# Editing a nanobody against BrxF

The target was BrxF, a P-loop-containing protein of the clostridial BREX-3 system; the sequence used may represent one domain of it. The site combined a helical face, partly hydrophobic and partly charged, with an adjoining stretch of acidic loop.

Target sequence: MKEKVMGATFKFSSMNKVEIEKLMKPLILCVRQDKITSYISEYNVLSVNGLLSKNLLRYEFDKRSIFITDEFNKIIDNINDPILIKDFEILFDPAFQLDVLKLFIMANRKKRVTVLWCGKYKNGRLIFAEPEYEDYKSYNISDYDISCIV

Starting nanobody (VHH): QVQLVESGGGLVQAGGSLRLSCTASGRTSSIKDMAWFRQAPGKERDRVSAILWSGSSTWYHDSVKGRFTISRDNAKNTVYLQMNSLKPEDTAVYYCAAPLSRRRKSDGGPYYWGQGTQVTVSS

A model of the two together, with the target as the first chain:
């Protein structure tokens, strides 16, 4: 009847590569990059901060929120899948008012996307920044169609 | 916090040149990019040029392309606007402004503005 959003968390150490590849996508990796090198070696790396900053430069400060999603999608469109998204702290700027996980879910509908989380995982939540910062975010994993690997 | 201080304005004849400086102090590692704006009396504030804080990319409004050059000095936390072939319509107060890449809740807002420097171009 009603569709239920069911994100889940998995331990990297208890799964092999085949099991990981069968998980609901996108994958959100909260594992040190050196532990997953062989898994992600065939991915096309997208480092977001620099590219997106460059693309936003032509917009006035208060107009960037209007165009941020379009500019992000242009970056995704220019990279062949499978894509590893990393270095995306810029997306958490509160002026953009983005649900960053939803942005990644939508990108995954277009191309195979895996994300190297730039924050931390704790107690079923994906966390970015610290509470004293305006860009602080805490996402309940079970609210999103993602697989989080820890 | 970040403080921005402009300098280099003045009076110049049409066809002349000026170089504006904007020096940043404080939490300068938080700056994303820097932009120059200008505002003539009775007009809206217009964006003139911008540069990524890294210095790697620039932007110019069409009205100043080819005449103005924005640049950054690596060592000085300073952004310059070299203004050549000045016209009377370039007369304005010029402001630098910067958004922050990371803001603490104790920071005073999402953007920092300098107090401005007057540029007057006589015909």
């Amino acid at each position: 009847m009603k569709e239920k959003v069911m994100g889940a968390t998995f331990k990297f150490s208890s799964m092999n590569k085949v099991e990981i590849e069968k998980l609901m996508k996108p994958l959100i990796l909260c594992v040190r990059q050196d532990k997953i090198t062989s898994y992600i070696s065939e991915y096309n790396v997208l480092s977001v901060n620099g590219l997106l900053s460059k693309n936003l430069l032509r917009y006035e400060f208060d107009k960037r929120s209007i165009f941020i999603t379009d500019e992000f999608n242009k970056i995704i469109d220019n990279i062949n899948d499978p894509i590893l998204i990393k270095d995306f702290e810029i997306l958490f700027d509160p002026a953009f008012q983005l649900d960053v996980l939803k942005l990644f879910i939508m990108a995954n509908r277009k191309k195979r996307v895996t994300v190297l989380w730039c924050g931390k995982y704790k107690n079923g939540r994906l966390i970015f920044a610290e509470p004293e910062y305006e860009d602080y975010k805490s996402y309940n994993i079970s609210d999103y169609d993602i697989s989080c690997i820890v | 916090q970040v403080q921005l201080v402009e300098s280099g304005g003045g009076l110049v004849q049409a066809g002349g040149s000026l170089r504006l400086s904007c020096t940043a102090s404080g939490r300068t590692s938080s700056i994303k990019d820097m932009a120059w704006f200008r505002q003539a009396p009775g007009k809206e504030r217009d964006r003139v040029s911008a540069i990524l804080w890294s210095g790697s990319s620039t932007w110019y409004h069409d009205s100043v392309k080819g005449r103005f050059t924005i640049s950054r000095d690596n060592a000085k936390n300073t952004v310059y606007l070299q203004m050549n072939s000045l016209k009377p319509e370039d007369t304005a107060v010029y402001y630098c402004a910067a958004p922050l890449s990371r803001r603490r809740k104790s920071d005073g807002g999402p953007y920092y503005w300098g107090q401005g420097t007057q540029v007057t171009v006589s015909s």

All structures and outcomes here came from computational prediction, and none was measured. Residues are numbered sequentially along each chain, without an antibody numbering scheme. Each step edited the best design so far, called the reference, and was compared with it.

## The helical face and the edge of the loop

The first step was Pro99Leu in the nanobody's CDR3, where the proline lay against target Phe61. The edit was predicted to boost binding greatly, and this design became the reference. Leucine kept the contact and binder Pro110 joined it, although binder Lys32 lost a salt bridge to target Asp93. A longer, more adaptable hydrophobic side chain probably covered the aromatic ring better.

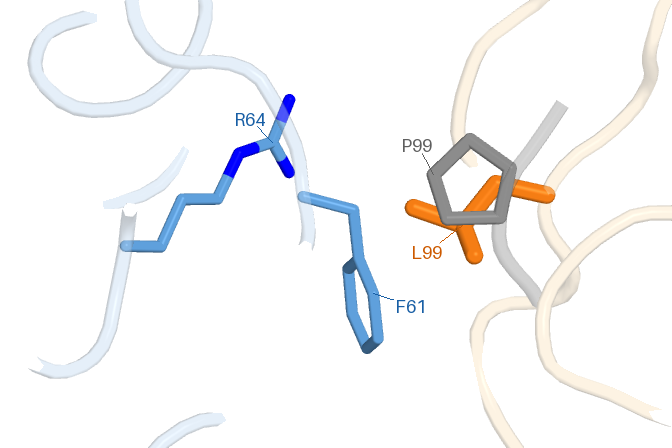
Pro99Leu beside target Phe61 and Arg64, with the old side chain gray, the new one orange and target residues blue. Only one of the repeated predictions is pictured each time, with dashes for its possible hydrogen bonds; only those that persist from model to model count as bonds in the text.

Leu52Ser changed a CDR2 residue that rested on target Ser53, Lys54 and Leu57. Predicted binding fell sharply, so leucine stayed. Serine only grazed Leu57 and was presumably too small and polar to cover this part of the helix.

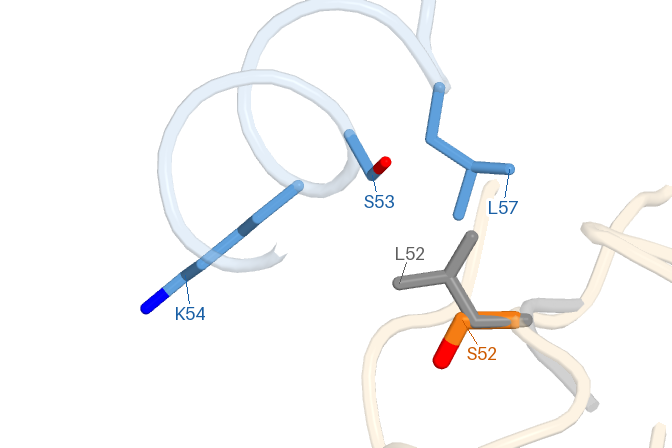
Leu52Ser with target Ser53, Lys54 and Leu57.

Lys105His replaced a CDR3 lysine that lay along target Glu132, Tyr133 and Glu134, hydrogen-bonding to the backbone of Pro131 and pairing its own backbone with that of Glu132. This was predicted to diminish binding severely and was discarded. The variant had no reliable placement on the target, so its contacts could not be read. Histidine plausibly lacked the reach and dependable positive charge suited to this acidic loop.

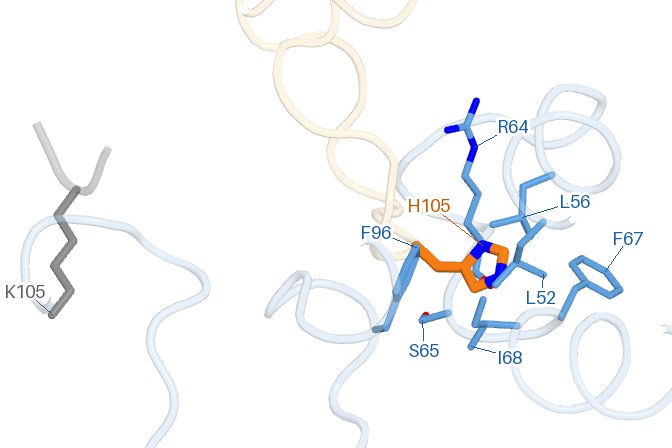
Lys105His, with the variant superposed on the earlier pose and target residues including Leu56, Arg64, Phe67 and Phe96 drawn.

In CDR1, Asp33Glu lengthened a side chain that touched target Leu57 and formed a salt bridge with Arg64. A boost in predicted binding made this the new reference. Glutamate retained both interactions, and binder Arg102 settled closer against target Asp135. The extra methylene may have eased the salt bridge geometry.

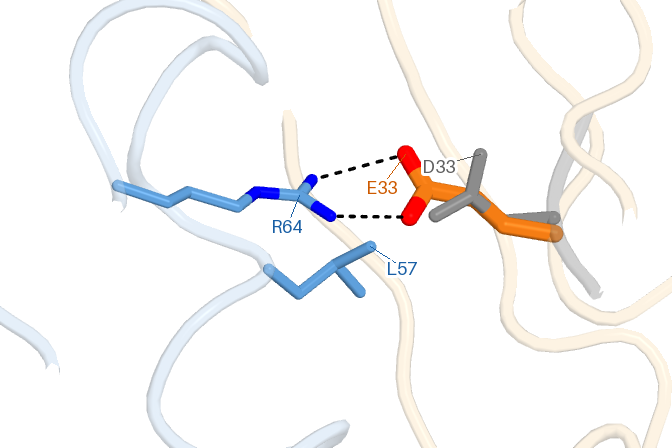
Asp33Glu next to target Leu57 and Arg64.

Leu99Glu put a charge on the CDR3 position contacting target Phe61. It was predicted to diminish binding, and leucine was retained. Glutamate still met the ring and even gained a salt bridge to target Arg64, but it sat near the similarly charged Asp93, and binder Pro110 lost its contact with Phe61. Repulsion and the cost of shielding a carboxylate from water probably outweighed the new ion pair.

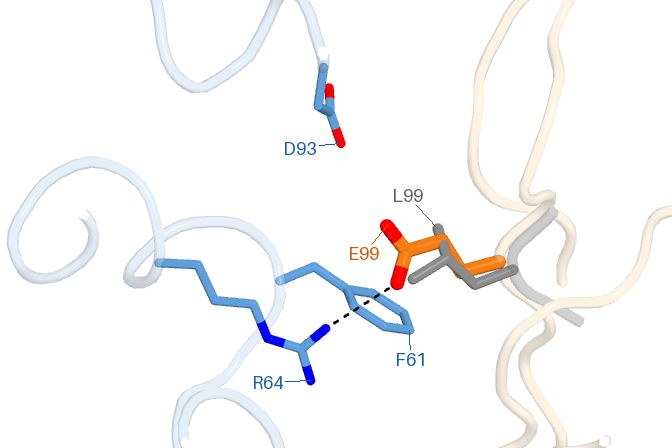
Leu99Glu among target Phe61, Arg64 and Asp93.

## CDR2 and its neighbors

Leu52Lys revisited the binder leucine covering target Ser53, Lys54 and Leu57. The prediction was for greatly diminished binding, and the edit was dropped. Lysine hydrogen-bonded to Ser53 and still touched Leu57, but no longer leaned on Lys54. Together with the serine result, this suggested that hydrophobic bulk mattered more here than length or a hydrogen bond.

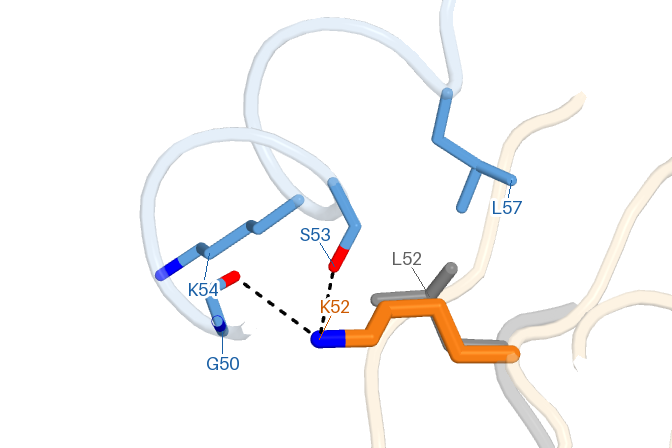
Leu52Lys with target Gly50, Ser53, Lys54 and Leu57.

Ser54Ile altered a CDR2 residue with no consistent target contact. Predicted binding was essentially unchanged, and the reference kept its serine. Isoleucine did not engage the target either, which probably explained the indifference.

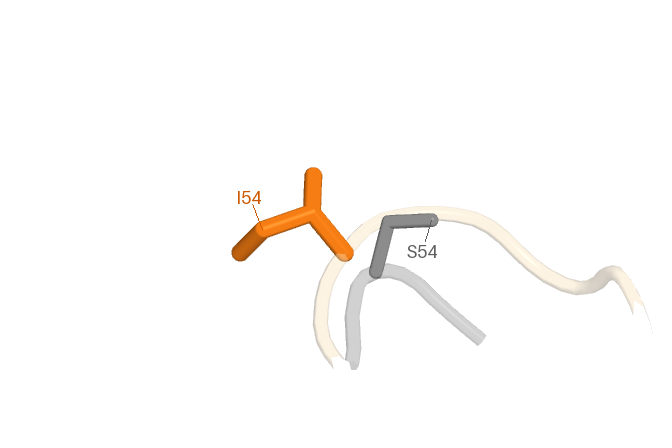
Ser54Ile, with no target residue near enough to be drawn.

## Across the binding loops

The next step combined Glu33Phe/Leu99Val/Arg103His/Gly108Thr. Binder Glu33 had contacted target Leu57 and Arg64, and Leu99 had met Phe61. In CDR3, Arg103 had salt-bridged to target Asp93 and Glu134 and made a backbone hydrogen bond with the latter, which Gly108 only brushed. The combination was predicted to diminish binding drastically and was rejected. No dependable pose emerged. Removing charge partners from both the helical face and the loop was a plausible cause, but no single edit could be blamed.

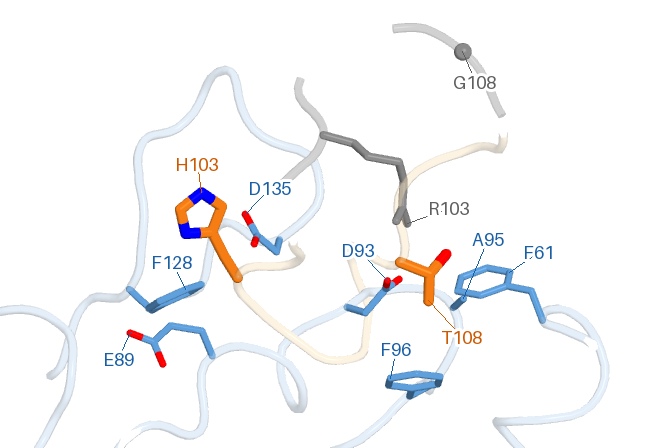
Arg103His and Gly108Thr, with the variant superposed on the earlier pose, near target residues including Asp93, Phe96 and Asp135.

Lys32Ser/Ser57Met/Leu99Ala/Arg102Phe touched all three CDRs. Binder Lys32 had sat near the like charge of target Arg64, Ser57 had skimmed Lys54 and Leu57, and Leu99 had covered Phe61. Arg102 had lain against target Tyr133 and Asp135, with salt bridges to Glu130 and Asp135. Predicted binding dropped steeply, leaving the reference in place. Again the complex could not be modelled with confidence. Losing the leucine's bulk and the arginine's charge may both have contributed.

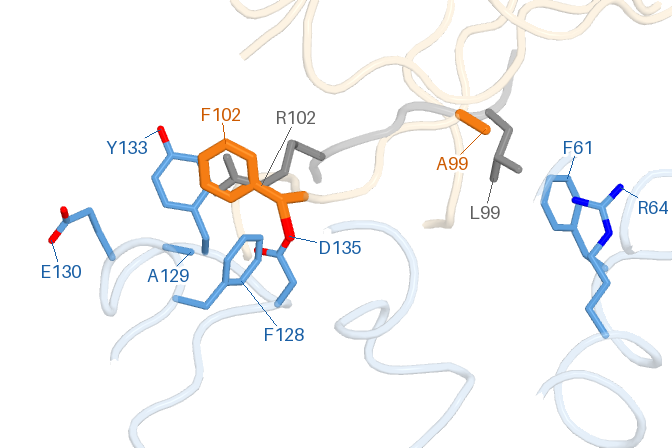
Arg102Phe and Leu99Ala with target residues including Phe61, Glu130, Tyr133 and Asp135.

## CDR3 along the acidic loop

Arg103Tyr changed only the binder arginine that bridged target Asp93 and Glu134. It was predicted to diminish binding and was not kept. Tyrosine preserved the backbone hydrogen bond and nestled against Glu134, but both salt bridges disappeared. Aromatic contact was apparently a poor substitute for positive charge between these carboxylates.

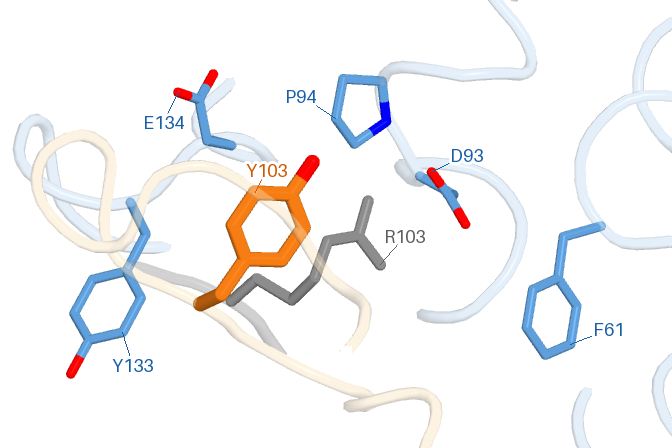
Arg103Tyr near target Asp93, Pro94, Tyr133 and Glu134.

Ala50Val/Arg102Asn/Arg104Ser/Tyr111Lys followed. Binder Ala50 had touched target Leu57, and Tyr111 had touched Phe61. Arg102 had paired with target Glu130 and Asp135, while Arg104 had salt-bridged to Glu132 and both rested on and hydrogen-bonded to Tyr133. A large loss of binding was predicted, and the set was abandoned. The nanobody adopted a different pose, in which Lys111 met target Glu89 and Ile90 and paired with Asp135, while the other new residues made no lasting contact. Together the edits had probably removed too much support for the original arrangement.

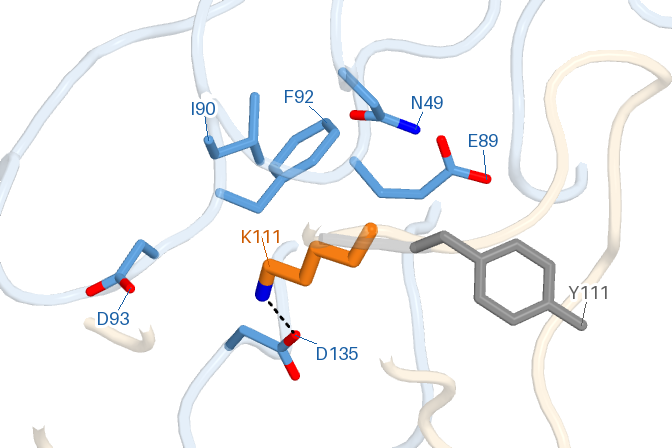
Tyr111Lys, with the old binder superposed on the new pose, near target residues including Glu89, Ile90 and Asp135.

Arg103Phe placed another aromatic at the binder position linking target Asp93 and Glu134. Predicted binding diminished, so arginine remained. Phenylalanine leaned on Glu134 but lost the salt bridges and the backbone hydrogen bond. Since tyrosine had kept that bond and also fared worse, the missing charge was the likelier common cause.

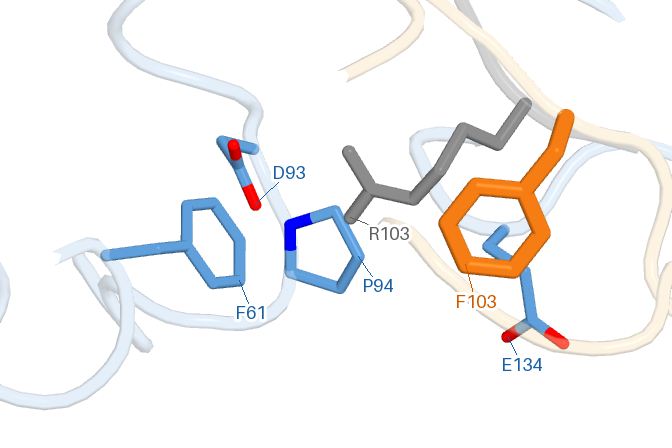
Arg103Phe near target Phe61, Asp93, Pro94 and Glu134.

Arg104Ile replaced the neighboring binder arginine, which engaged target Glu132 and Tyr133. The edit left predicted binding about the same and was not carried forward. Isoleucine gave up the salt bridge and hydrogen bond but stayed against Tyr133, and binder Arg103 drew closer to target Glu134. Contact with the tyrosine ring seemed sufficient here, even without charge.

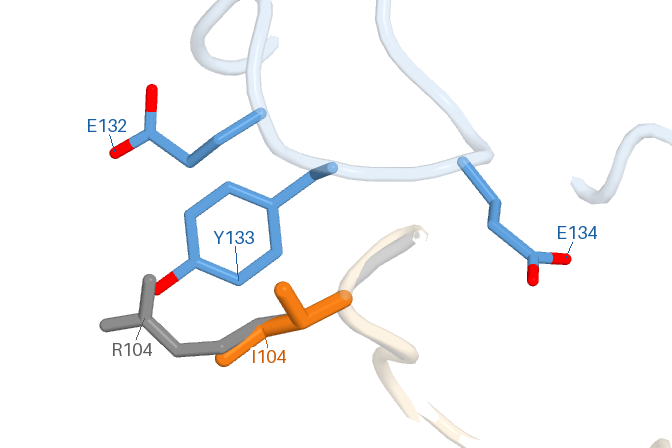
Arg104Ile beside target Glu132, Tyr133 and Glu134.

Leu52Asn/Arg103Pro/Arg104Phe/Gly108Phe altered the binder leucine on the target helix, the two arginines facing target Asp93 and Glu132 to Glu134, and the glycine skirting Glu134. Binding was predicted to diminish greatly, and the reference stood. Asn52 hardly reached the helix, Pro103 retained the backbone bond without salt bridges, Phe104 lay on target Glu132 and Tyr133, and Phe108 found no stable partner. Binder Arg102 also lost its bridge to target Glu130. The result agreed with earlier losses at binder positions 52 and 103, without apportioning the blame.

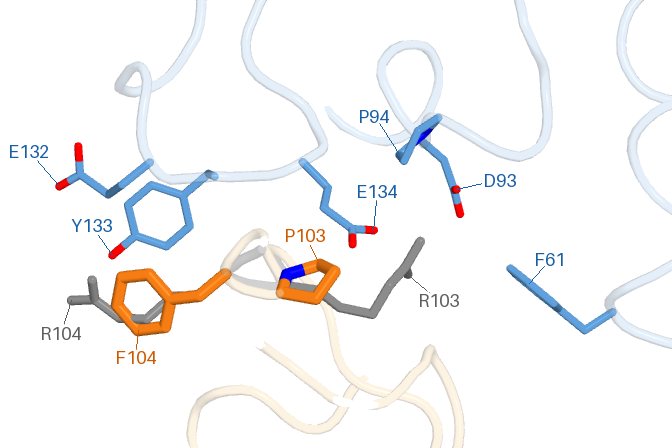
Arg103Pro and Arg104Phe with target residues including Asp93, Glu132, Tyr133 and Glu134.

## The rim of the site

Lys32Leu/Trp53Ser/Ser54Ile/Ser101Leu changed loosely engaged binder residues. Lys32 had been near target Arg64, Trp53 and Ser54 had lacked regular contacts, and Ser101 in CDR3 had just reached target Asp135. This set was predicted to boost binding and became the reference. Leu32 now touched target Ser53, Ile54 met Asn49 and Gly50, and Leu101 fitted against Asn49, Glu89 and Ile90, while the new serine stayed unengaged. Binder Arg102 added contacts with target Glu89 and Phe128, though Ala50 left Leu57.

Broader nonpolar coverage and relief of a charge repulsion probably helped, but credit could not be divided. Ser54Ile had been neutral alone, so any benefit from it apparently depended on its companions.

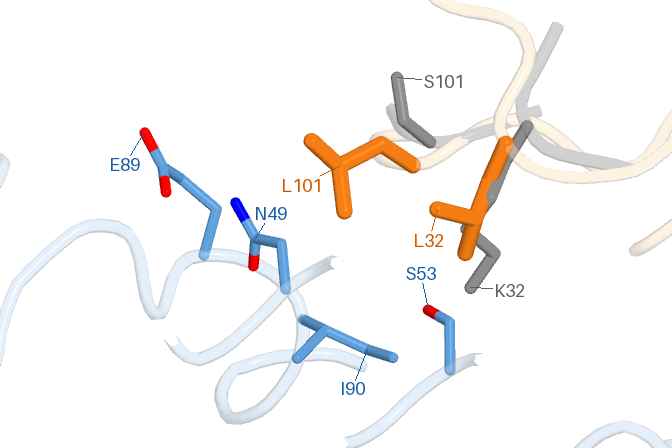
Ser101Leu and Lys32Leu with target Asn49, Ser53, Glu89 and Ile90.

Ser57Tyr enlarged a CDR2 residue in glancing contact with target Lys54 and Leu57. No appreciable change in binding was predicted, and serine was kept. Tyrosine lay against Lys54, but this peripheral contact seemed to add little.

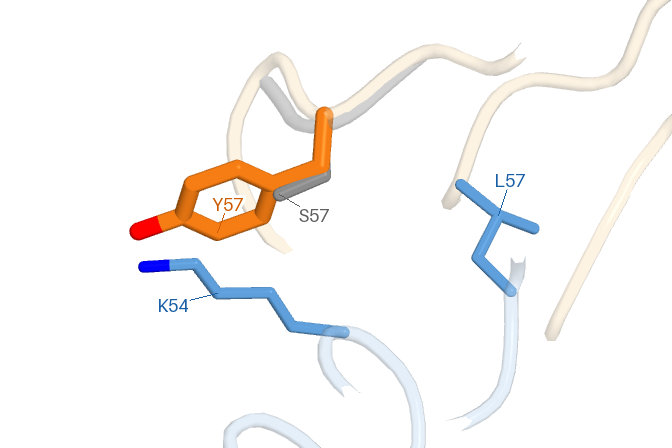
Ser57Tyr beside target Lys54 and Leu57.

## What the target favored

The best design carried Lys32Leu/Asp33Glu/Trp53Ser/Ser54Ile/Pro99Leu/Ser101Leu. Its interface was modelled with confidence, and it was predicted to bind far better than the starting nanobody.

Best design: QVQLVESGGGLVQAGGSLRLSCTASGRTSSILEMAWFRQAPGKERDRVSAILSIGSSTWYHDSVKGRFTISRDNAKNTVYLQMNSLKPEDTAVYYCAALLLRRRKSDGGPYYWGQGTQVTVSS

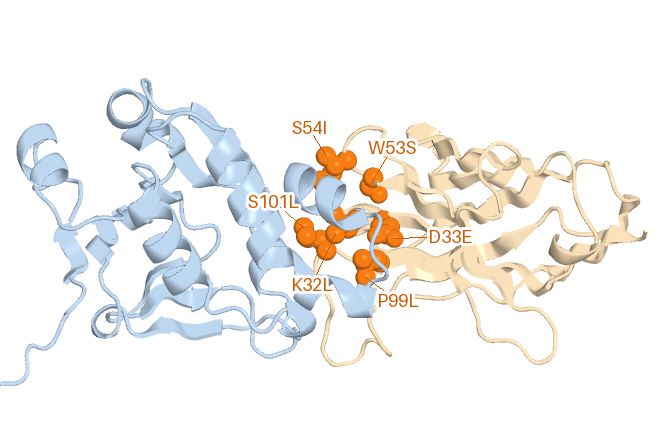
The whole final complex, with the target pale blue, the binder pale orange and side chains differing from the start as orange spheres.

On the helical face, the predictions favored hydrophobic cover: binder Leu52 over target Ser53, Lys54 and Leu57, and Leu99 on Phe61, flanked by Pro110 and Tyr111. Glutamate was preferred to aspartate at binder position 33, opposite target Arg64. Aliphatic residues at binder positions 32, 54 and 101 extended the interface, with support only as part of a combined change.

Along the acidic surface, the predictions favored a basic CDR3, with Arg103 paired to target Asp93 and Lys105 running along Pro131 to Glu134. Binder Arg102 bridged target Glu130 and Asp135, though it was never changed alone, and position 104 accepted isoleucine against Tyr133. The substitutions to avoid were polar or charged residues at binder position 52, an acid at 99, aromatics at 103 and histidine at 105.